# Substitutions in a minibinder against a MarR family regulator

The target is a MarR family transcriptional regulator from Actinomycetota, possibly a single domain of it.

Target sequence: MKDDTPWLDEQENRIWRAFLQVSGRINAQLSESLKTTTGLTMDDYEVLVHLSESESHRLRMTELSHRLLHSQSRLTQRIDRLSKRGYVCREKCPDDGRGTFAVLTPAGMQVIKDAAPHHVKDVRAALIDLIEPKERPLVADVLERLATQARDRDLG

The starting design is a 94-residue helical minibinder.

Starting sequence: SDEELIKELEKEFNKEVKKARKEIKKLLKQGKFSKARLALNDFYVEMNYGLTSKGPKSKKIEKLYKKLSKSLKKIKEEMEDEISEAEDEDMDKQ

Binder helix 2 lies along the target helix running from N13 to E32, with binder V45 against target R17, L20 and Q21. Binder T52 and K54 form backbone hydrogen bonds with target L8, near W7. Farther along the binder, the acidic end of helix 3 faces target K35, R74, R78 and R81.

All structures and outcomes here are computed, and none has been checked by experiment. Substitutions are always in the binder, and each mutant is compared with the parent sequence, the best design up to that point.

## Y49→D and E62→A

Predicted affinity increases. Binder Y49 rests against target N13 and R17, whereas D49 forms a salt bridge with R17. In helix 3, alanine removes an acid that sits close to target D3, at the cost of most contact with W7. Either the new charge pair or the relieved repulsion could explain the gain. Both substitutions are carried forward.

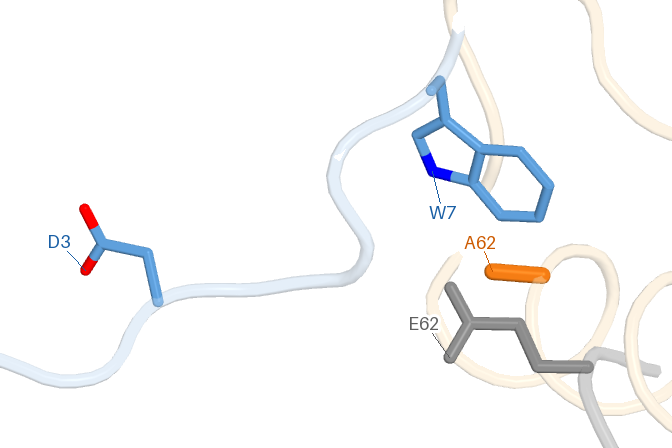
E62→A near target D3 and W7, with the old side chain gray, the new one orange and target residues blue. Here and below, any dashes link polar atoms that lie close in one sampled model; a bond that most other predictions lack is treated as absent in the text.

## F33→Q and N48→E

This pair is predicted to be harmful. Both helix 2 positions only graze the target in the parent sequence. Q33 adds a hydrogen bond to target K35, and E48 hydrogen-bonds to W16 while contacting L20. These added contacts do not explain the loss, though a charge beside nonpolar groups may be costly to desolvate. The pair is dropped.

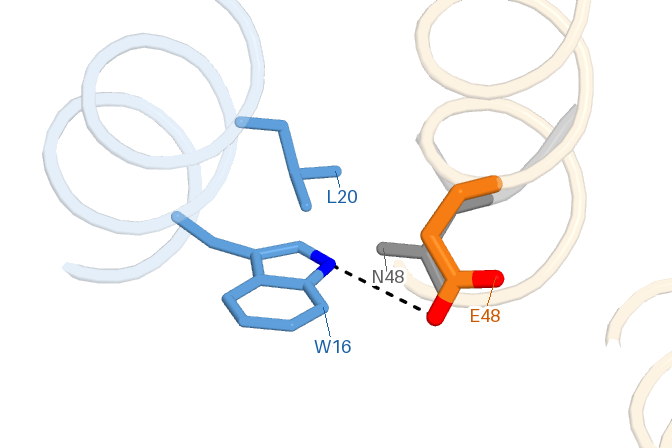
N48→E with target W16 and L20.

## S34→A and D88→S

Predicted binding is far weaker, and the mutant has no reliable placement on the target. In the parent sequence, which stays, S34 hydrogen-bonds to target E32 and D88 forms salt bridges with R74, R78 and R81. Alanine lacks the hydroxyl and serine lacks the charge, so either could be responsible.

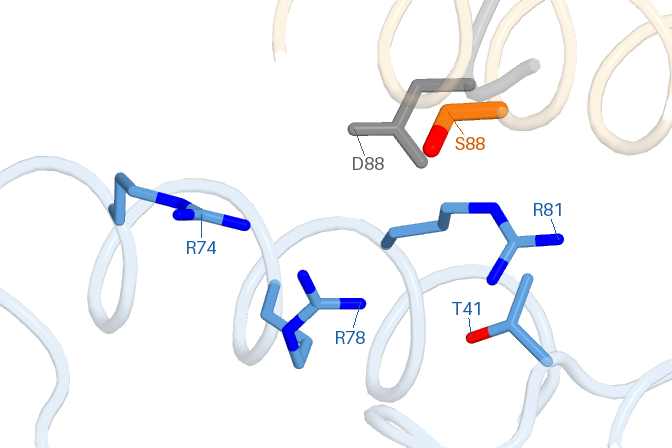
D88→S with target T41, R74, R78 and R81.

## S53→Q and E87→W

The result is a large predicted loss, with the binding geometry left uncertain. Loop residue S53 only brushes target W7, L8 and N13, while E87 pairs with K35 and touches T41. Tryptophan cannot make that salt bridge, and glutamine might crowd the loop. Neither is kept.

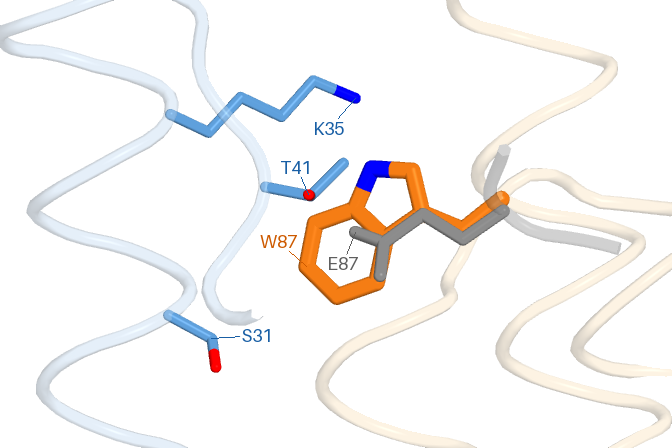
E87→W with target S31, K35 and T41.

## E85→D

Predicted affinity rises. In helix 3, E85 hardly reaches target R74, but D85 forms a salt bridge with it. Nearby, binder D81 adds contact with R74 and S84 gains a hydrogen bond to R78. The charge is unchanged, so the shorter side chain probably positions its carboxylate better. D85 joins the parent sequence.

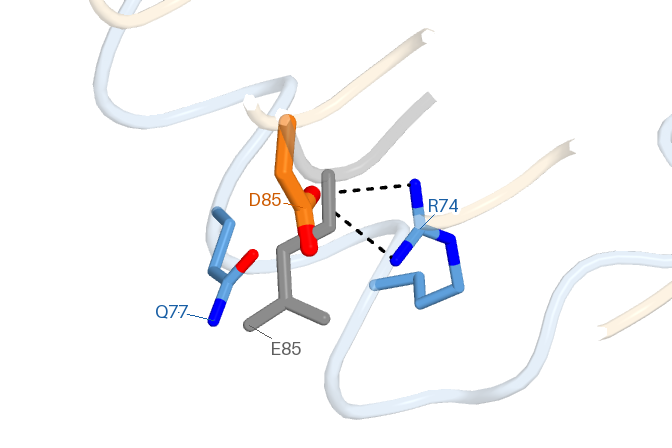
E85→D with target R74 and Q77.

## S84→E and K93→A

Together these are predicted to be harmless, with no clear gain. S84 hydrogen-bonds to target D43, R74 and R78. Glutamate forms salt bridges with the arginines but brings negative charge near D43, and these effects may offset each other. Position 93 makes no lasting contact as either residue. The parent sequence stays.

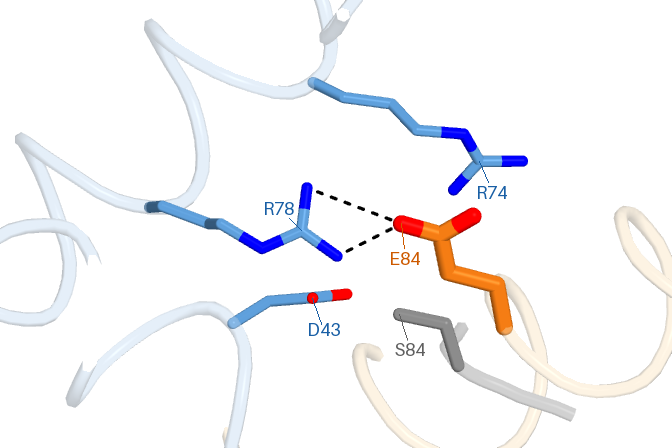
S84→E with target D43, R74 and R78.

## V45→A

Predicted affinity falls sharply, and no dependable complex emerges. Valine in helix 2 sits against target R17, L20 and Q21. Alanine removes its branching methyl groups, likely leaving a gap in the middle of this surface. Because the substitution is made alone, it is direct evidence that the position matters. V45 stays.

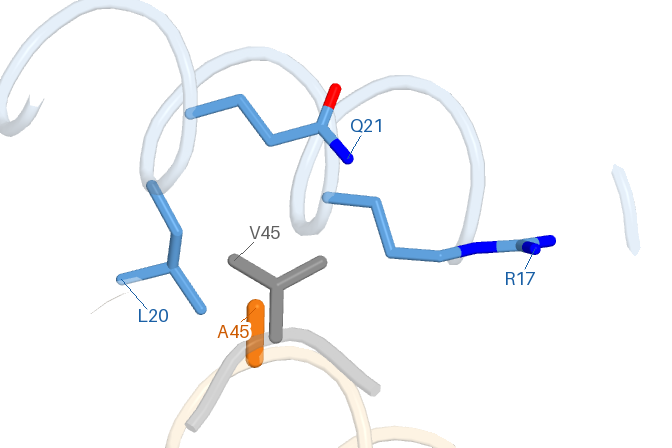
V45→A with target R17, L20 and Q21.

## G55→K

This substitution is predicted to be very harmful. Loop residue G55 has no persistent target contact, and lysine gains one with W7. However, binder T52 loses its hydrogen bonds to target L8 and N13. Glycine permits backbone angles that other residues disfavor, so it may shape the loop that holds T52 in place. G55 is retained.

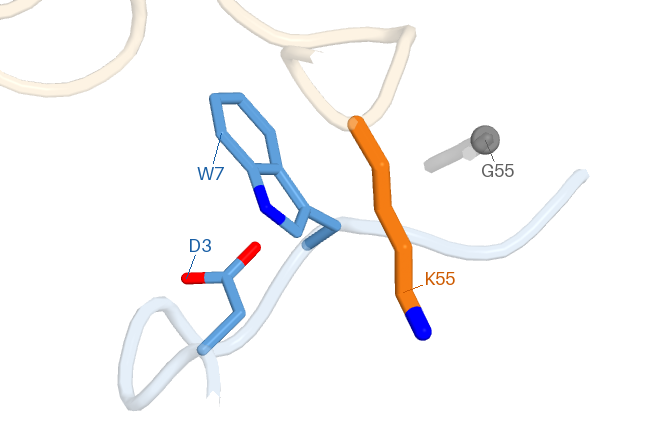
G55→K with target D3 and W7.

## R37→Y and K54→L

Here predicted affinity decreases greatly. R37 in helix 2 only skims target N27, and tyrosine makes no stable contact. K54 lies across target W7, L8 and D9 and hydrogen-bonds to the L8 backbone, whereas leucine keeps just a faint touch on W7. T52 again loses its hold on L8 and N13. Loop disruption is a plausible cause, although Y37 may contribute. Both are discarded.

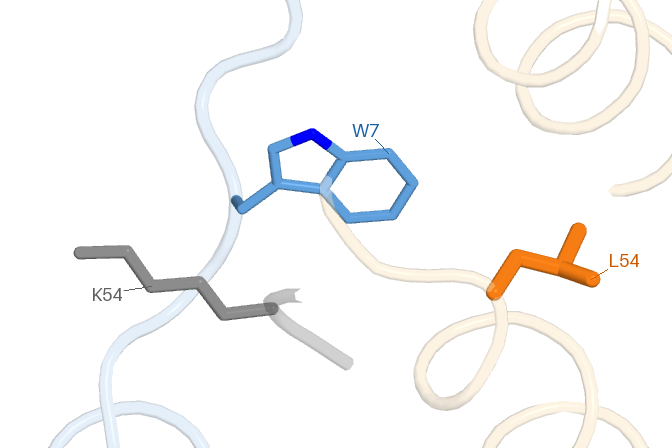
K54→L with target W7, with the old binder superimposed on the new pose.

## D81→S and D92→E

Predicted binding is weaker. S81 replaces a salt bridge to target R74 with a hydrogen bond, while E92 preserves the salt bridge to target R81. Binder S84 also loses its hydrogen bonds. The missing charge beside R74 seems the likelier cause, but it is not isolated. The parent sequence is unchanged.

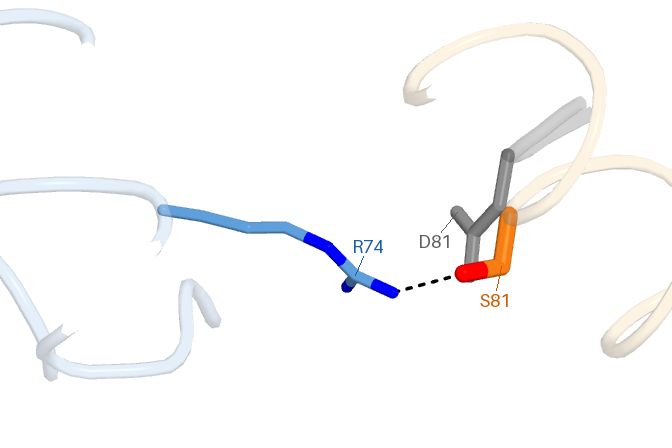
D81→S with target R74.

## D49→S and S84→E

This combination is predicted to be helpful. S49 gives up the salt bridge to target R17, which binder E46 now makes instead. E84 again pairs with R74 and R78 while sitting near D43, and binder K66 gains a salt bridge to target D3. Since S84→E brings no clear gain alongside K93→A, serine may be the useful change, though neither is tried alone. Both are carried forward.

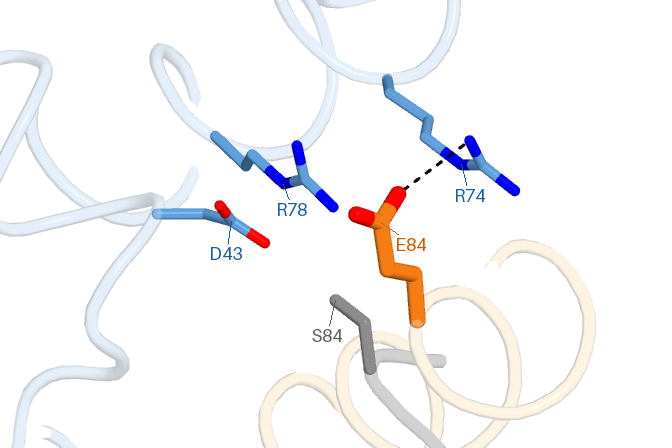
S84→E with target D43, R74 and R78.

## S49→L

A large predicted loss follows. Serine lightly touches target N13 and R17, while leucine presses against R17. Elsewhere, the salt bridges from binder K66 to target D3 and binder D81 to target R74 disappear. The favored mutants move this position from tyrosine to aspartate to serine, suggesting that a small polar residue suits it. S49 stays.

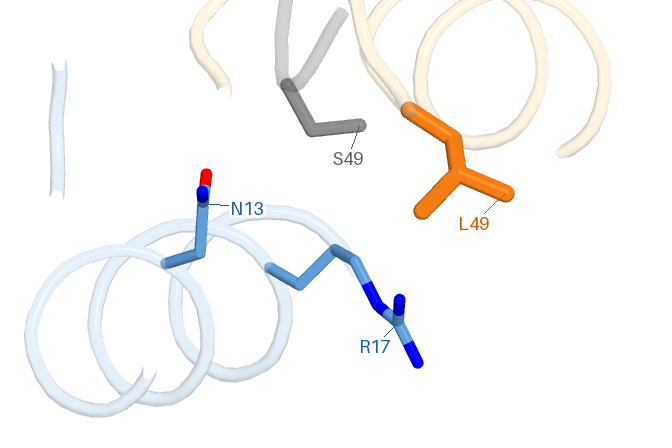
S49→L with target N13 and R17.

## E87→Y and D88→Q

Predicted affinity falls steeply. Y87 still contacts target K35 and T41 but cannot form the salt bridge to K35. Q88 scarcely reaches R78 and R81, with which aspartate pairs. Removing these acids from a largely basic patch probably explains the loss, though their shares are unknown. Neither substitution is kept.

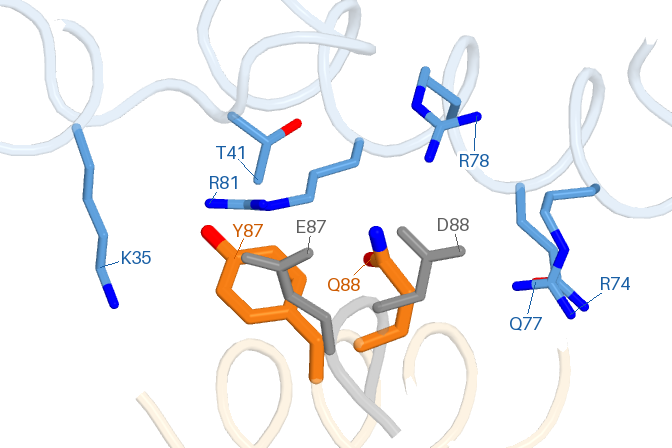
D88→Q and E87→Y with target K35, T41, R74, Q77, R78 and R81.

## L38→F and E46→R

The mutant's predicted binding is much weaker. In helix 2, F38 keeps leucine's contacts with target R25 and A28 and extends to Q29. R46 loses glutamate's salt bridge to R17 and finds no other steady partner. Charge reversal beside an arginine is the likely problem, although the bulkier ring may also matter. Both are dropped.

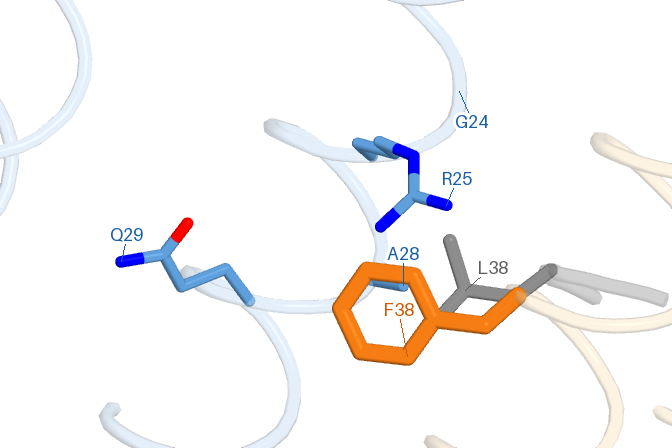
L38→F with target G24, R25, A28 and Q29.

## Y44→M and V45→K

This pair is predicted to be strongly harmful, leaving the binder without a well-defined position. Y44 and V45 both contact target L20 in the parent sequence, which stays. Lysine would put a positive charge near L20 and R17. This fits the sensitivity seen with V45→A, but losing the tyrosine ring could also count.

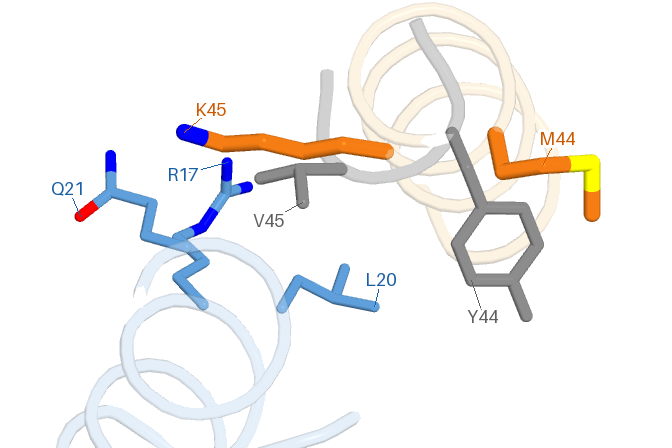
V45→K and Y44→M with target R17, L20 and Q21.

## N41→L and T52→L

The outcome is a predicted gain. L41 trades a hydrogen bond to the target L20 backbone for contact with Q21, while staying against G24. L52 gives up threonine's hydrogen bond to N13, keeps the backbone bond to L8 and reaches W16. Binder D42 also gains a hydrogen bond to Q21. Added nonpolar burial may explain the gain, through either leucine or both. Both are kept.

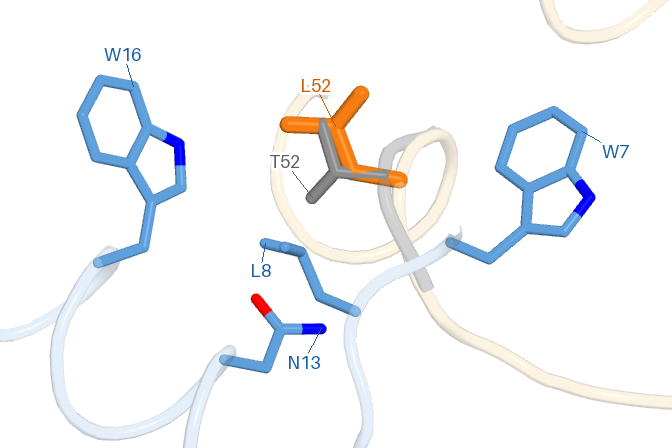
T52→L with target W7, L8, N13 and W16.

## The resulting design

This last mutant is the best overall, with a confidently modelled interface and far stronger predicted binding than the start. It carries N41→L, Y49→S, T52→L, E62→A, S84→E and E85→D.

Final sequence: SDEELIKELEKEFNKEVKKARKEIKKLLKQGKFSKARLALLDFYVEMNSGLLSKGPKSKKIAKLYKKLSKSLKKIKEEMEDEIEDAEDEDMDKQ

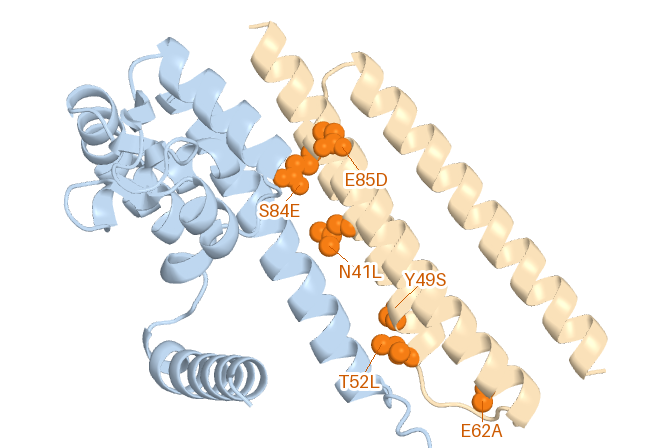
The final complex, with the target pale blue, the binder pale orange and side chains that differ from the start as orange spheres.

## What this target wants

Along binder helix 2, the predictions favor a nonpolar face of L38, L41, Y44, V45 and L52, covering the target from L8 and W16 to A28. V45 has the clearest individual support. Beside target R17, they favor an acid at binder position 46 and a small polar residue at 49.

In the loop, they favor K54 and G55, with the backbone hydrogen bonds to target L8 intact. On helix 3, they favor acids at binder positions 81, 85, 87 and 88 facing target K35, R74, R78 and R81, with aspartate preferred to glutamate at 85.

The predictions argue against shrinking V45, placing leucine at 49 or replacing G55 with lysine. Mutants that remove acids paired with the target's basic residues also fare poorly, although each carries a second substitution.